# Substitutions in an antibody Fv against a DUF433 protein

The target was a DUF433 domain-containing protein from a Hyphomicrobiales bacterium.

Target sequence: MRLKKPGRPAALPQIVSNPGVMGGMWVLQGTRVPADTVLAEVQAGTSEAEIHRSYPSLPPRSVEACLLWESLGRP

Starting Fv, with VH and VL each numbered sequentially: VH: EVQLVESGGGLIQPGGSLRLSCAASGLSSDYYMDSWVRQAPGKGLEWVSVLTQFGSINYAGSVKGRFTISRDNSKNTLYLQMNSLRAEDTAVYYCARLDLRDYGYVWGQGTTVTVSS VL: DIQMTQSPSSLSASVGDRVTITCRASQSTRSGLNWYQQKPGKAPKLLIYATSKLQSGVPSRFSGSGSGTDFTLTISSLQPEDFATYYCQQLDSDLTITFGPGTKVDIK

Backbone model:
């Protein structure tokens, strides 16, 4: 559920792997967008706003989730 | 390369307040998180607080409720508002920026806070 | 919170010696572990990030390894400028940052 008030963050999305989704690749839950795809955009210097425009299925805070997932050591 | 400069330290009595500033300059990625870390005389490093570029905040238990981290993006400046200061808050306070793209840290040179009667 | 220990707490070594410093976390962590060097009166300097990656400008005699709860910083041939205190550091998923207590290295 998207919060409408400024300053109230949505829940941090989960990054999951299911065999029936992208061959078991790690994706943002509820999407077919791999975490690695988002991280590649970050490495290329793409802004968070443009990432969400390019991958509109991404829930809010997906870039933050991917960066934390990467920094905390991939499962 | 980003550079960080702390200011606002000084001598204060117990129960007093200070606001520390950390001015950032130079080139930095848009993906970072900023932290305050302190070091009491002769002691090791102790994390105090963190503020991410996404707005997430956390505090060490020893300062929660007394310290508030914030950032003014128009000035590229991180703040630490310290209230109800205690003798054990005496330390050199560093700000540090973690680049979330390459995980490199940049540190300021520190500002000294002394809490004494 | 993750608690971290370092071993040894201090050591003395000669120029040219191989020095090994160990860091142990109280919980398994999936994040990379950083190593810092701090000289008296100076801010900490990042040496190793993501467990084993060498920061730009840091001499190749420094290396890091480890996984899970156990991590090692190695100085392959100690130099006089390596007199310092060394700290390990981790980032937790709740954005808590934890430092080890430090290892002081004295040069004989």
């Amino acid at each position: 559920m998207r919060l409408k008030k400024p300053g109230r963050p949505a829940a941090l999305p989960q990054i999951v792997s299911n065999p029936g989704v992208m061959g078991g690749m790690w994706v943002l839950q509820g999407t077919r967008v791999p975490a690695d795809t988002v991280l590649a955009e970050v490495q290329a210097g793409t802004s968070e706003a443009e990432i969400h425009r390019s991958y509109p299925s991404l829930p809010p805070r997906s870039v933050e989730a991917c960066l934390l997932w990467e920094s905390l050591g991939r499962p | 390369e980003v550079q960080l400069v702390e200011s606002g330290g000084g001598l204060i009595q117990p129960g007093g307040s200070l606001r520390l500033s950390c001015a950032a300059s130079g080139l930095s990625s848009d993906y970072y998180m900023d932290s305050w870390v302190r070091q009491a005389p002769g002691k090791g490093l102790e994390w105090v607080s963190v503020l991410t570029q996404f707005g997430s905040i956390n505090y060490a238990g020893s300062v929660k409720g007394r310290f508030t981290i914030s950032r003014d993006n128009s000035k590229n400046t991180l703040y630490l508002q310290m209230n109800s200061l205690r003798a054990e808050d005496t330390a050199v306070y560093y700000c540090a920026r973690l680049d979330l793209r390459d995980y490199g840290y940049v540190w300021g040179q520190g500002t000294t806070v002394t809490v004494s009667s | 919170d993750i608690q971290m220990t370092q071993s040894p707490s201090s050591l003395s070594a000669s120029v040219g010696d191989r020095v090994t410093i160990t860091c142990r976390a109280s919980q398994s962590t999936r994040s990379g572990l950083n190593w810092y060097q701090q000289k008296p009166g100076k801010a900490p300097k990042l040496l190793i990030y993501a467990t084993s990656k060498l920061q730009s400008g840091v001499p190749s005699r420094f290396s890091g390894s480890g996984s899970g709860t156990d991590f090692t910083l190695t100085i392959s041939s100690l130099q006089p400028e390596d007199f310092a205190t060394y700290y390990c550091q981790q980032l937790d998923s709740d954005l808590t940052i934890t430092f080890g207590p430090g290892t002081k290295v004295d040069i004989k």

All structures and outcomes described here were predicted by a structural model, and none was verified by measurement.

## 1. VH L98F

VH L98, in CDR-H3, had no steady contact with the target. In the model, replacing it with phenylalanine appeared to leave the Fv worse at binding. No reliable bound pose emerged, so contacts could not explain the loss. The starting sequence remained the working design.

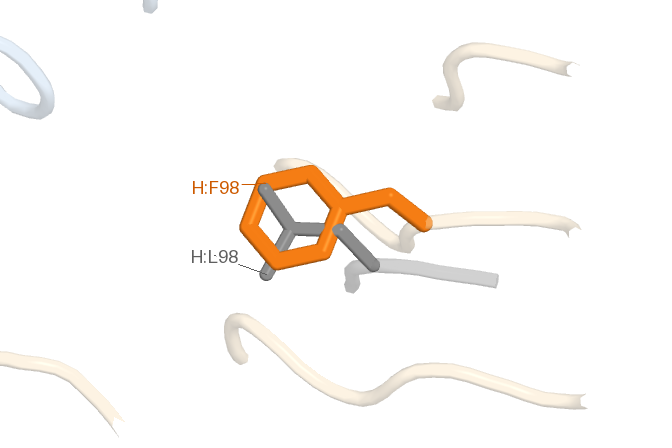
VH L98F is shown with the old side chain in gray and the new one in orange; target residues, blue in the close-ups, were too distant to be drawn here. The close-ups each come from a single predicted structure, whose polar contacts are dashed; the description keeps to bonds found in a majority of the models.

## 2. VL S31N

VL S31, in CDR-L1, lay against L72 on a target helix. In the S31N variant, predicted recognition of the target was poorer, and the model could not place the Fv with any certainty. The larger polar amide may have been hard to accommodate beside a leucine. Serine was kept.

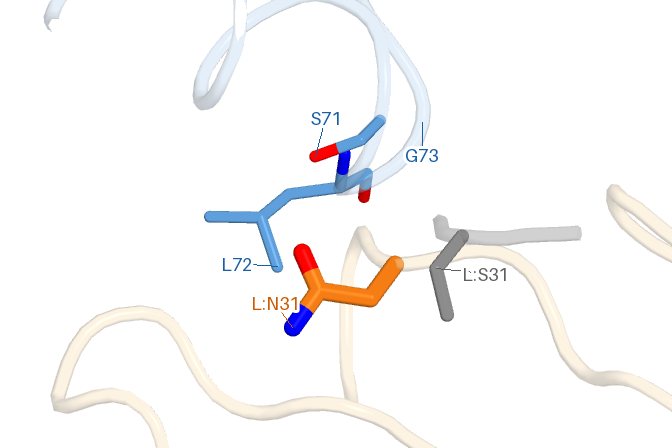
VL S31N is shown with target S71, L72 and G73.

## 3. VL G32A/S93M

This design changed VL G32 in CDR-L1, which had no regular target partner, and VL S93 in CDR-L3, which touched target L72. The computed effect of G32A/S93M on binding was favorable.

VL A32 now met target L72, while VL M93 reached across target L12, A65, L68, W69 and L72. Elsewhere, VH T52 gained a hydrogen bond to target E64, and VH Y31 lost one to the backbone of target T46. The added methyl group and the long, flexible methionine probably buried more of this hydrophobic patch, although this design could not separate their contributions. Both entered the working design.

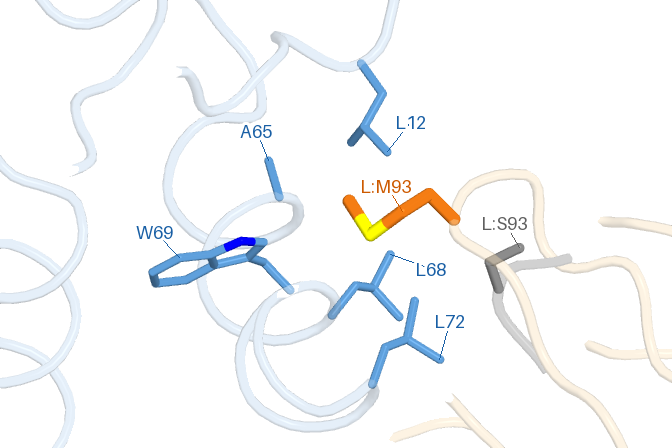
VL S93M is shown with target L12, A65, L68, W69 and L72.

## 4. VL R30N

VL R30, in CDR-L1, rested on the target's last residue, P75, and hydrogen-bonded to its backbone. With R30N in place, predicted binding was about the same as for the working design. The shorter asparagine only grazed target P75, which suggested that the arginine's contacts added little, as is common at an exposed chain end. The substitution was not carried forward.

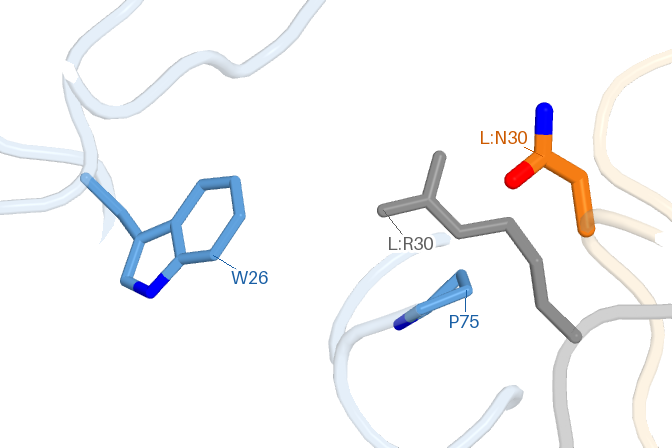
VL R30N is shown with target W26 and P75.

## 5. VL A32P

The recently introduced VL A32 sat against target L72. Given A32P, the variant was expected to fall short of the working design in binding. Proline still touched target L72, but the pose shifted and VL R30 lost its hydrogen bond to the backbone of target P75. Proline restricts the backbone and lacks an amide hydrogen, so it may have distorted CDR-L1. Alanine stayed.

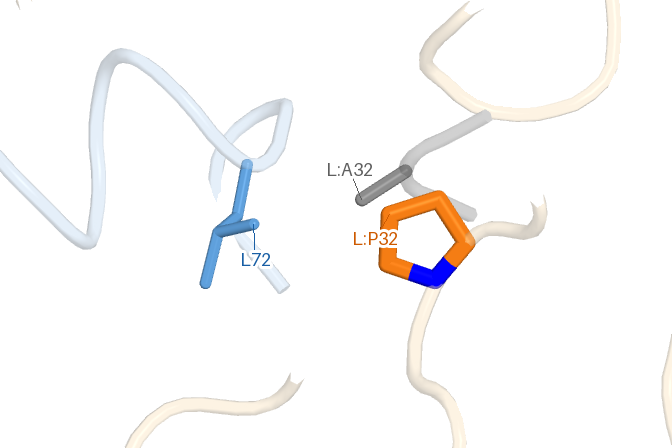
VL A32P is shown with target L72.

## 6. VH S56Q/VL A50Y

VH S56, in CDR-H2, hydrogen-bonded to target R61 and E64, while VL A50, in CDR-L2, brushed target S71, L72 and G73. The VH S56Q/VL A50Y mutant was predicted to bind far less avidly than the working design. It gave no dependable pose. Both substitutions put a larger side chain close to the target, so crowding at either site was plausible, but neither could be singled out. Both were dropped.

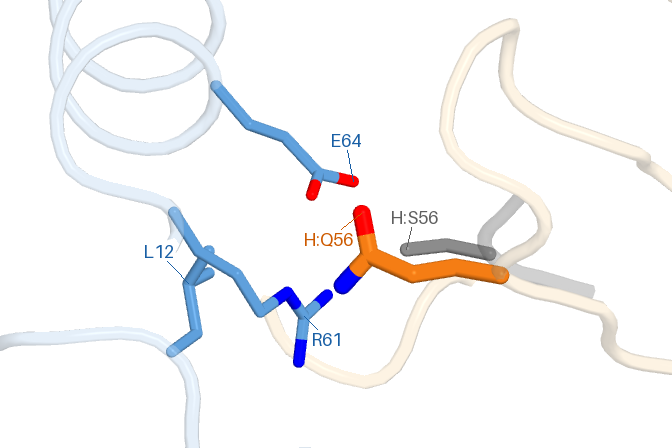
VH S56Q is shown with target L12, R61 and E64, with the variant laid onto the earlier design's pose.

## 7. VH S56D

Here only VH S56, the partner of target R61 and E64, was changed. In the model, S56D appeared to weaken binding, and the bound arrangement was left uncertain. Aspartate could in principle have paired with the arginine, but it also brought a negative charge near the glutamate. Serine's small, neutral hydroxyl, able to donate and accept hydrogen bonds, probably suited this mixed pair better and was retained.

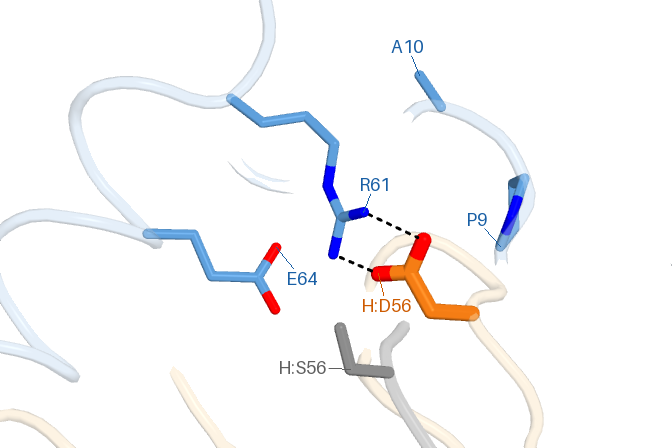
VH S56D is shown with target P9, A10, R61 and E64.

## 8. VH L98F

VH L98 still lacked a steady target contact in the working design, which now carried VL G32A/S93M. In this L98F variant, predicted recognition of the target was better.

The pose shifted, VH F98 settled against target S71, and VL A50 closed onto target L72, while VL M93 lost contact with target L12. The same substitution had been unfavorable in design 1, and only the two VL substitutions distinguished the backgrounds. They may have anchored the Fv well enough for the larger ring to find a useful place against the helix. VH L98F joined the working design.

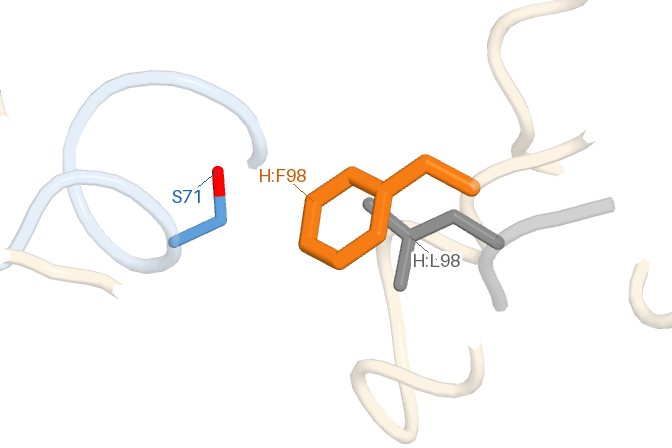
VH L98F is shown with target S71.

## 9. VL A32P

VL A32, still against target L72, was again replaced by proline, now alongside VH F98. The computed effect on binding was strongly unfavorable.

Proline kept that contact, but VL A50 came away from target L72 and VL R30 lost a hydrogen bond to the backbone of target I15. New packing of VH Y103 on target E70 and VL M93 on target L12 did not compensate. A loss in both backgrounds supported the idea that CDR-L1 tolerated proline's rigid backbone poorly here, and alanine was kept.

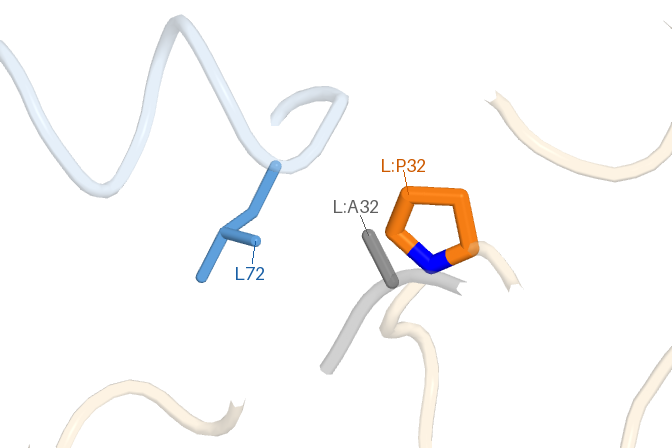
VL A32P is shown beside target L72.

## 10. VH S56K

VH S56, hydrogen-bonded to target R61 and E64, was next changed to lysine. With S56K in place, modelled binding was far weaker than for the working design, and no trustworthy pose was found. Lysine might have complemented the glutamate, but it was long and shared the arginine's charge. Since both charges had fared worse than serine, the site probably needed something small and neutral. Serine remained.

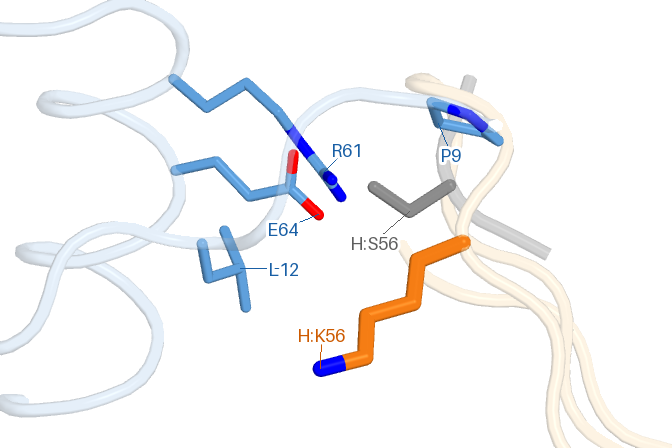
VH S56K is shown with target P9, L12, R61 and E64.

## 11. VL M93V

At this stage VL M93 lay against target L68, W69 and L72. Given M93V, the variant was expected to fall far short of the working design in binding. The model did not settle on a complex. Valine is hydrophobic too, but it is short and branched near the backbone, so it probably could not reach across the patch. Methionine was retained.

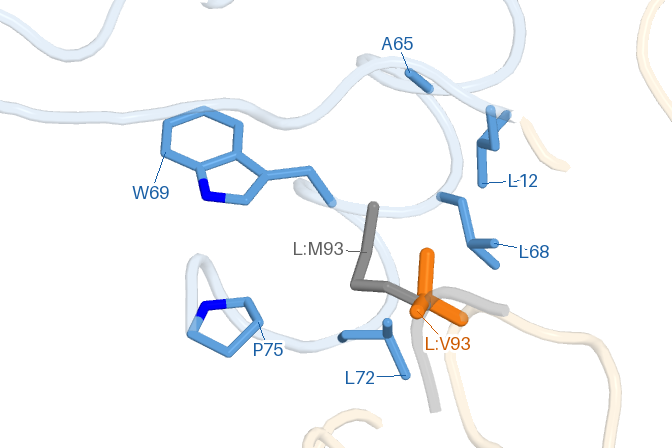
VL M93V is shown with target L12, A65, L68, W69, L72 and P75.

## 12. VH R101I

VH R101, in CDR-H3, leaned on target V42 and hydrogen-bonded to its backbone. The R101I mutant was predicted to bind more avidly than the working design.

Isoleucine gave up the hydrogen bond and made only glancing contact with target V42 and L67, so the contacts alone did not explain the gain. Removing a flexible, charged side chain from beside a nonpolar surface may have lowered the cost of ordering it and stripping away its water. The substitution was carried forward.

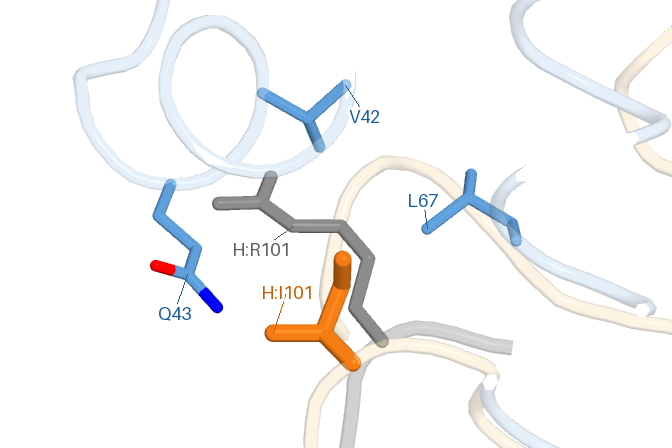
VH R101I is shown with target V42, Q43 and L67.

## 13. VH D30K

VH D30, in CDR-H1, made no lasting contact with the target. In the model, D30K appeared to leave the Fv better at binding.

Lysine just skimmed the target loop at G45, T46 and S47, and VH Y31 lost its packing on target V63, so closer fit was an unlikely explanation. The charge reversal may instead have suited the acidic target E48 that followed this loop, although no salt bridge was seen. VH K30 became part of the working design.

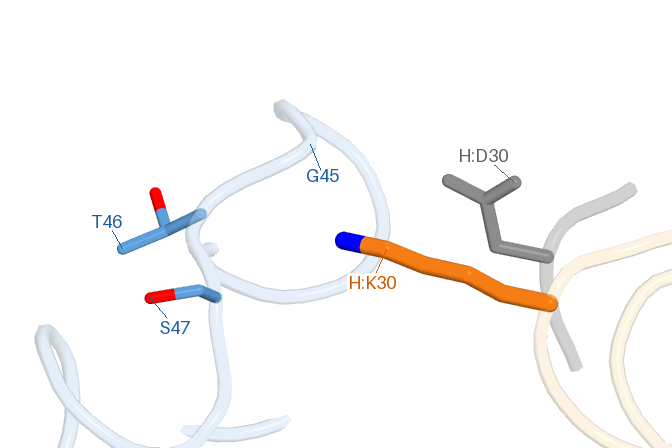
VH D30K is shown with target G45, T46 and S47.

## 14. VH M33V

VH M33, in CDR-H1, lightly touched target L68. In the M33V variant, predicted recognition of the target was poorer. Valine made no steady target contact. Its shorter side chain may have left a gap beside the helix or given the neighboring antibody loops less support, and the substitution was discarded.

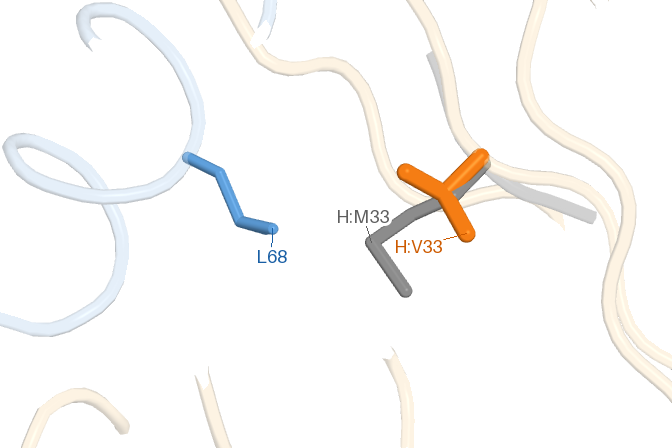
VH M33V is shown with target L68.

## 15. VH Y103G

VH Y103, in CDR-H3, rested against target S71. The computed effect of Y103G on binding was unfavorable. Glycine, having no side chain, lost that contact. It probably uncovered part of the helix and may also have made CDR-H3 more mobile. Tyrosine stayed.

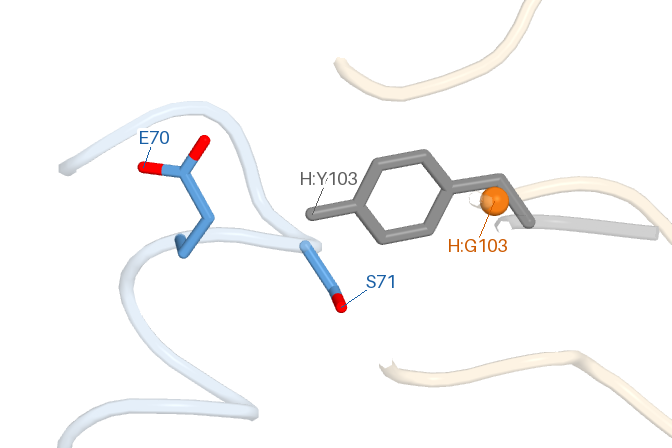
VH Y103G is shown with target E70 and S71.

## 16. VL M93A

In the working design, VL M93 now spanned target L12, A65, L68, W69 and L72. With M93A in place, predicted binding was far weaker.

Alanine scarcely reached target L12 and L72. VL R30 also lost its hydrogen bonds to the backbone of target I15 and P75, and VL A50 lost its packing on target L72. Together with M93V, this suggested that methionine's length both covered the patch and held the nearby VL loops against the target. Methionine was kept.

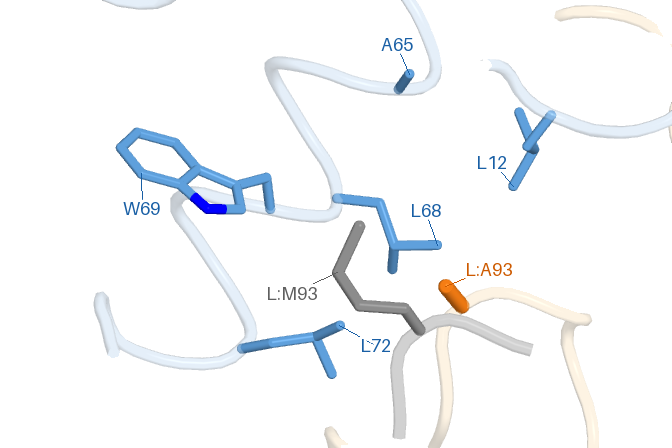
VL M93A is shown with target L12, A65, L68, W69 and L72.

## 17. VH Y59L

VH Y59, in CDR-H2, had no consistent target partner. Given Y59L, the variant was expected to roughly equal the working design in binding. Leucine found no partner either, so the position probably lay outside the working interface. The substitution was not adopted.

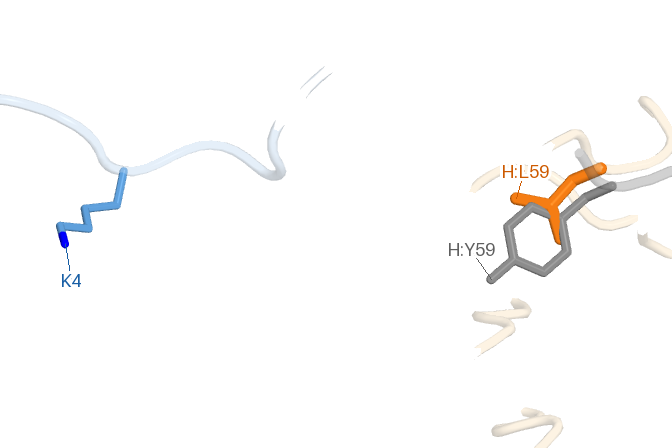
VH Y59L is shown with target K4.

## The final design and what the predictions favored

The best design overall was design 13, which carried VH D30K/L98F/R101I and VL G32A/S93M. It was predicted to bind far better than the starting Fv, and its interface was modelled with confidence.

Final sequence: VH: EVQLVESGGGLIQPGGSLRLSCAASGLSSKYYMDSWVRQAPGKGLEWVSVLTQFGSINYAGSVKGRFTISRDNSKNTLYLQMNSLRAEDTAVYYCARFDLIDYGYVWGQGTTVTVSS VL: DIQMTQSPSSLSASVGDRVTITCRASQSTRSALNWYQQKPGKAPKLLIYATSKLQSGVPSRFSGSGSGTDFTLTISSLQPEDFATYYCQQLDMDLTITFGPGTKVDIK

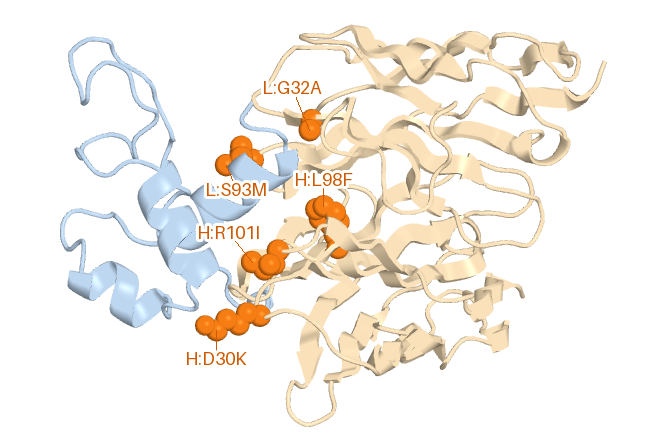
The whole final complex is shown with the target in pale blue, the Fv in pale orange and the side chains that differed from the start as orange spheres.

The predictions favored a binder that covered the target helix from V63 to L72 with nonpolar and aromatic side chains. A long, flexible hydrophobic residue at VL 93 was central, with methionine reaching target L12, A65, L68, W69 and L72. Around it, VL A32, A50 and L91 gathered on target L72, and VL L95 met target L68. The rings of VH F98 and Y103 lay on target S71, although F98 helped only once VL G32A/S93M was present. VH Y31, F54 and L100 covered target L67 and its surroundings, but were never varied.

At the polar edge, the predictions favored a small, neutral hydroxyl at VH 56 to engage target R61 and E64. They also preferred isoleucine to arginine at VH 101 and lysine to aspartate at VH 30, while VL 30 and VH 59 each tolerated the replacement tried. The changes to avoid, on this evidence, were a charge at VH 56, proline at VL 32, asparagine at VL 31, and shortened side chains at VH 33, VH 103 and especially VL 93.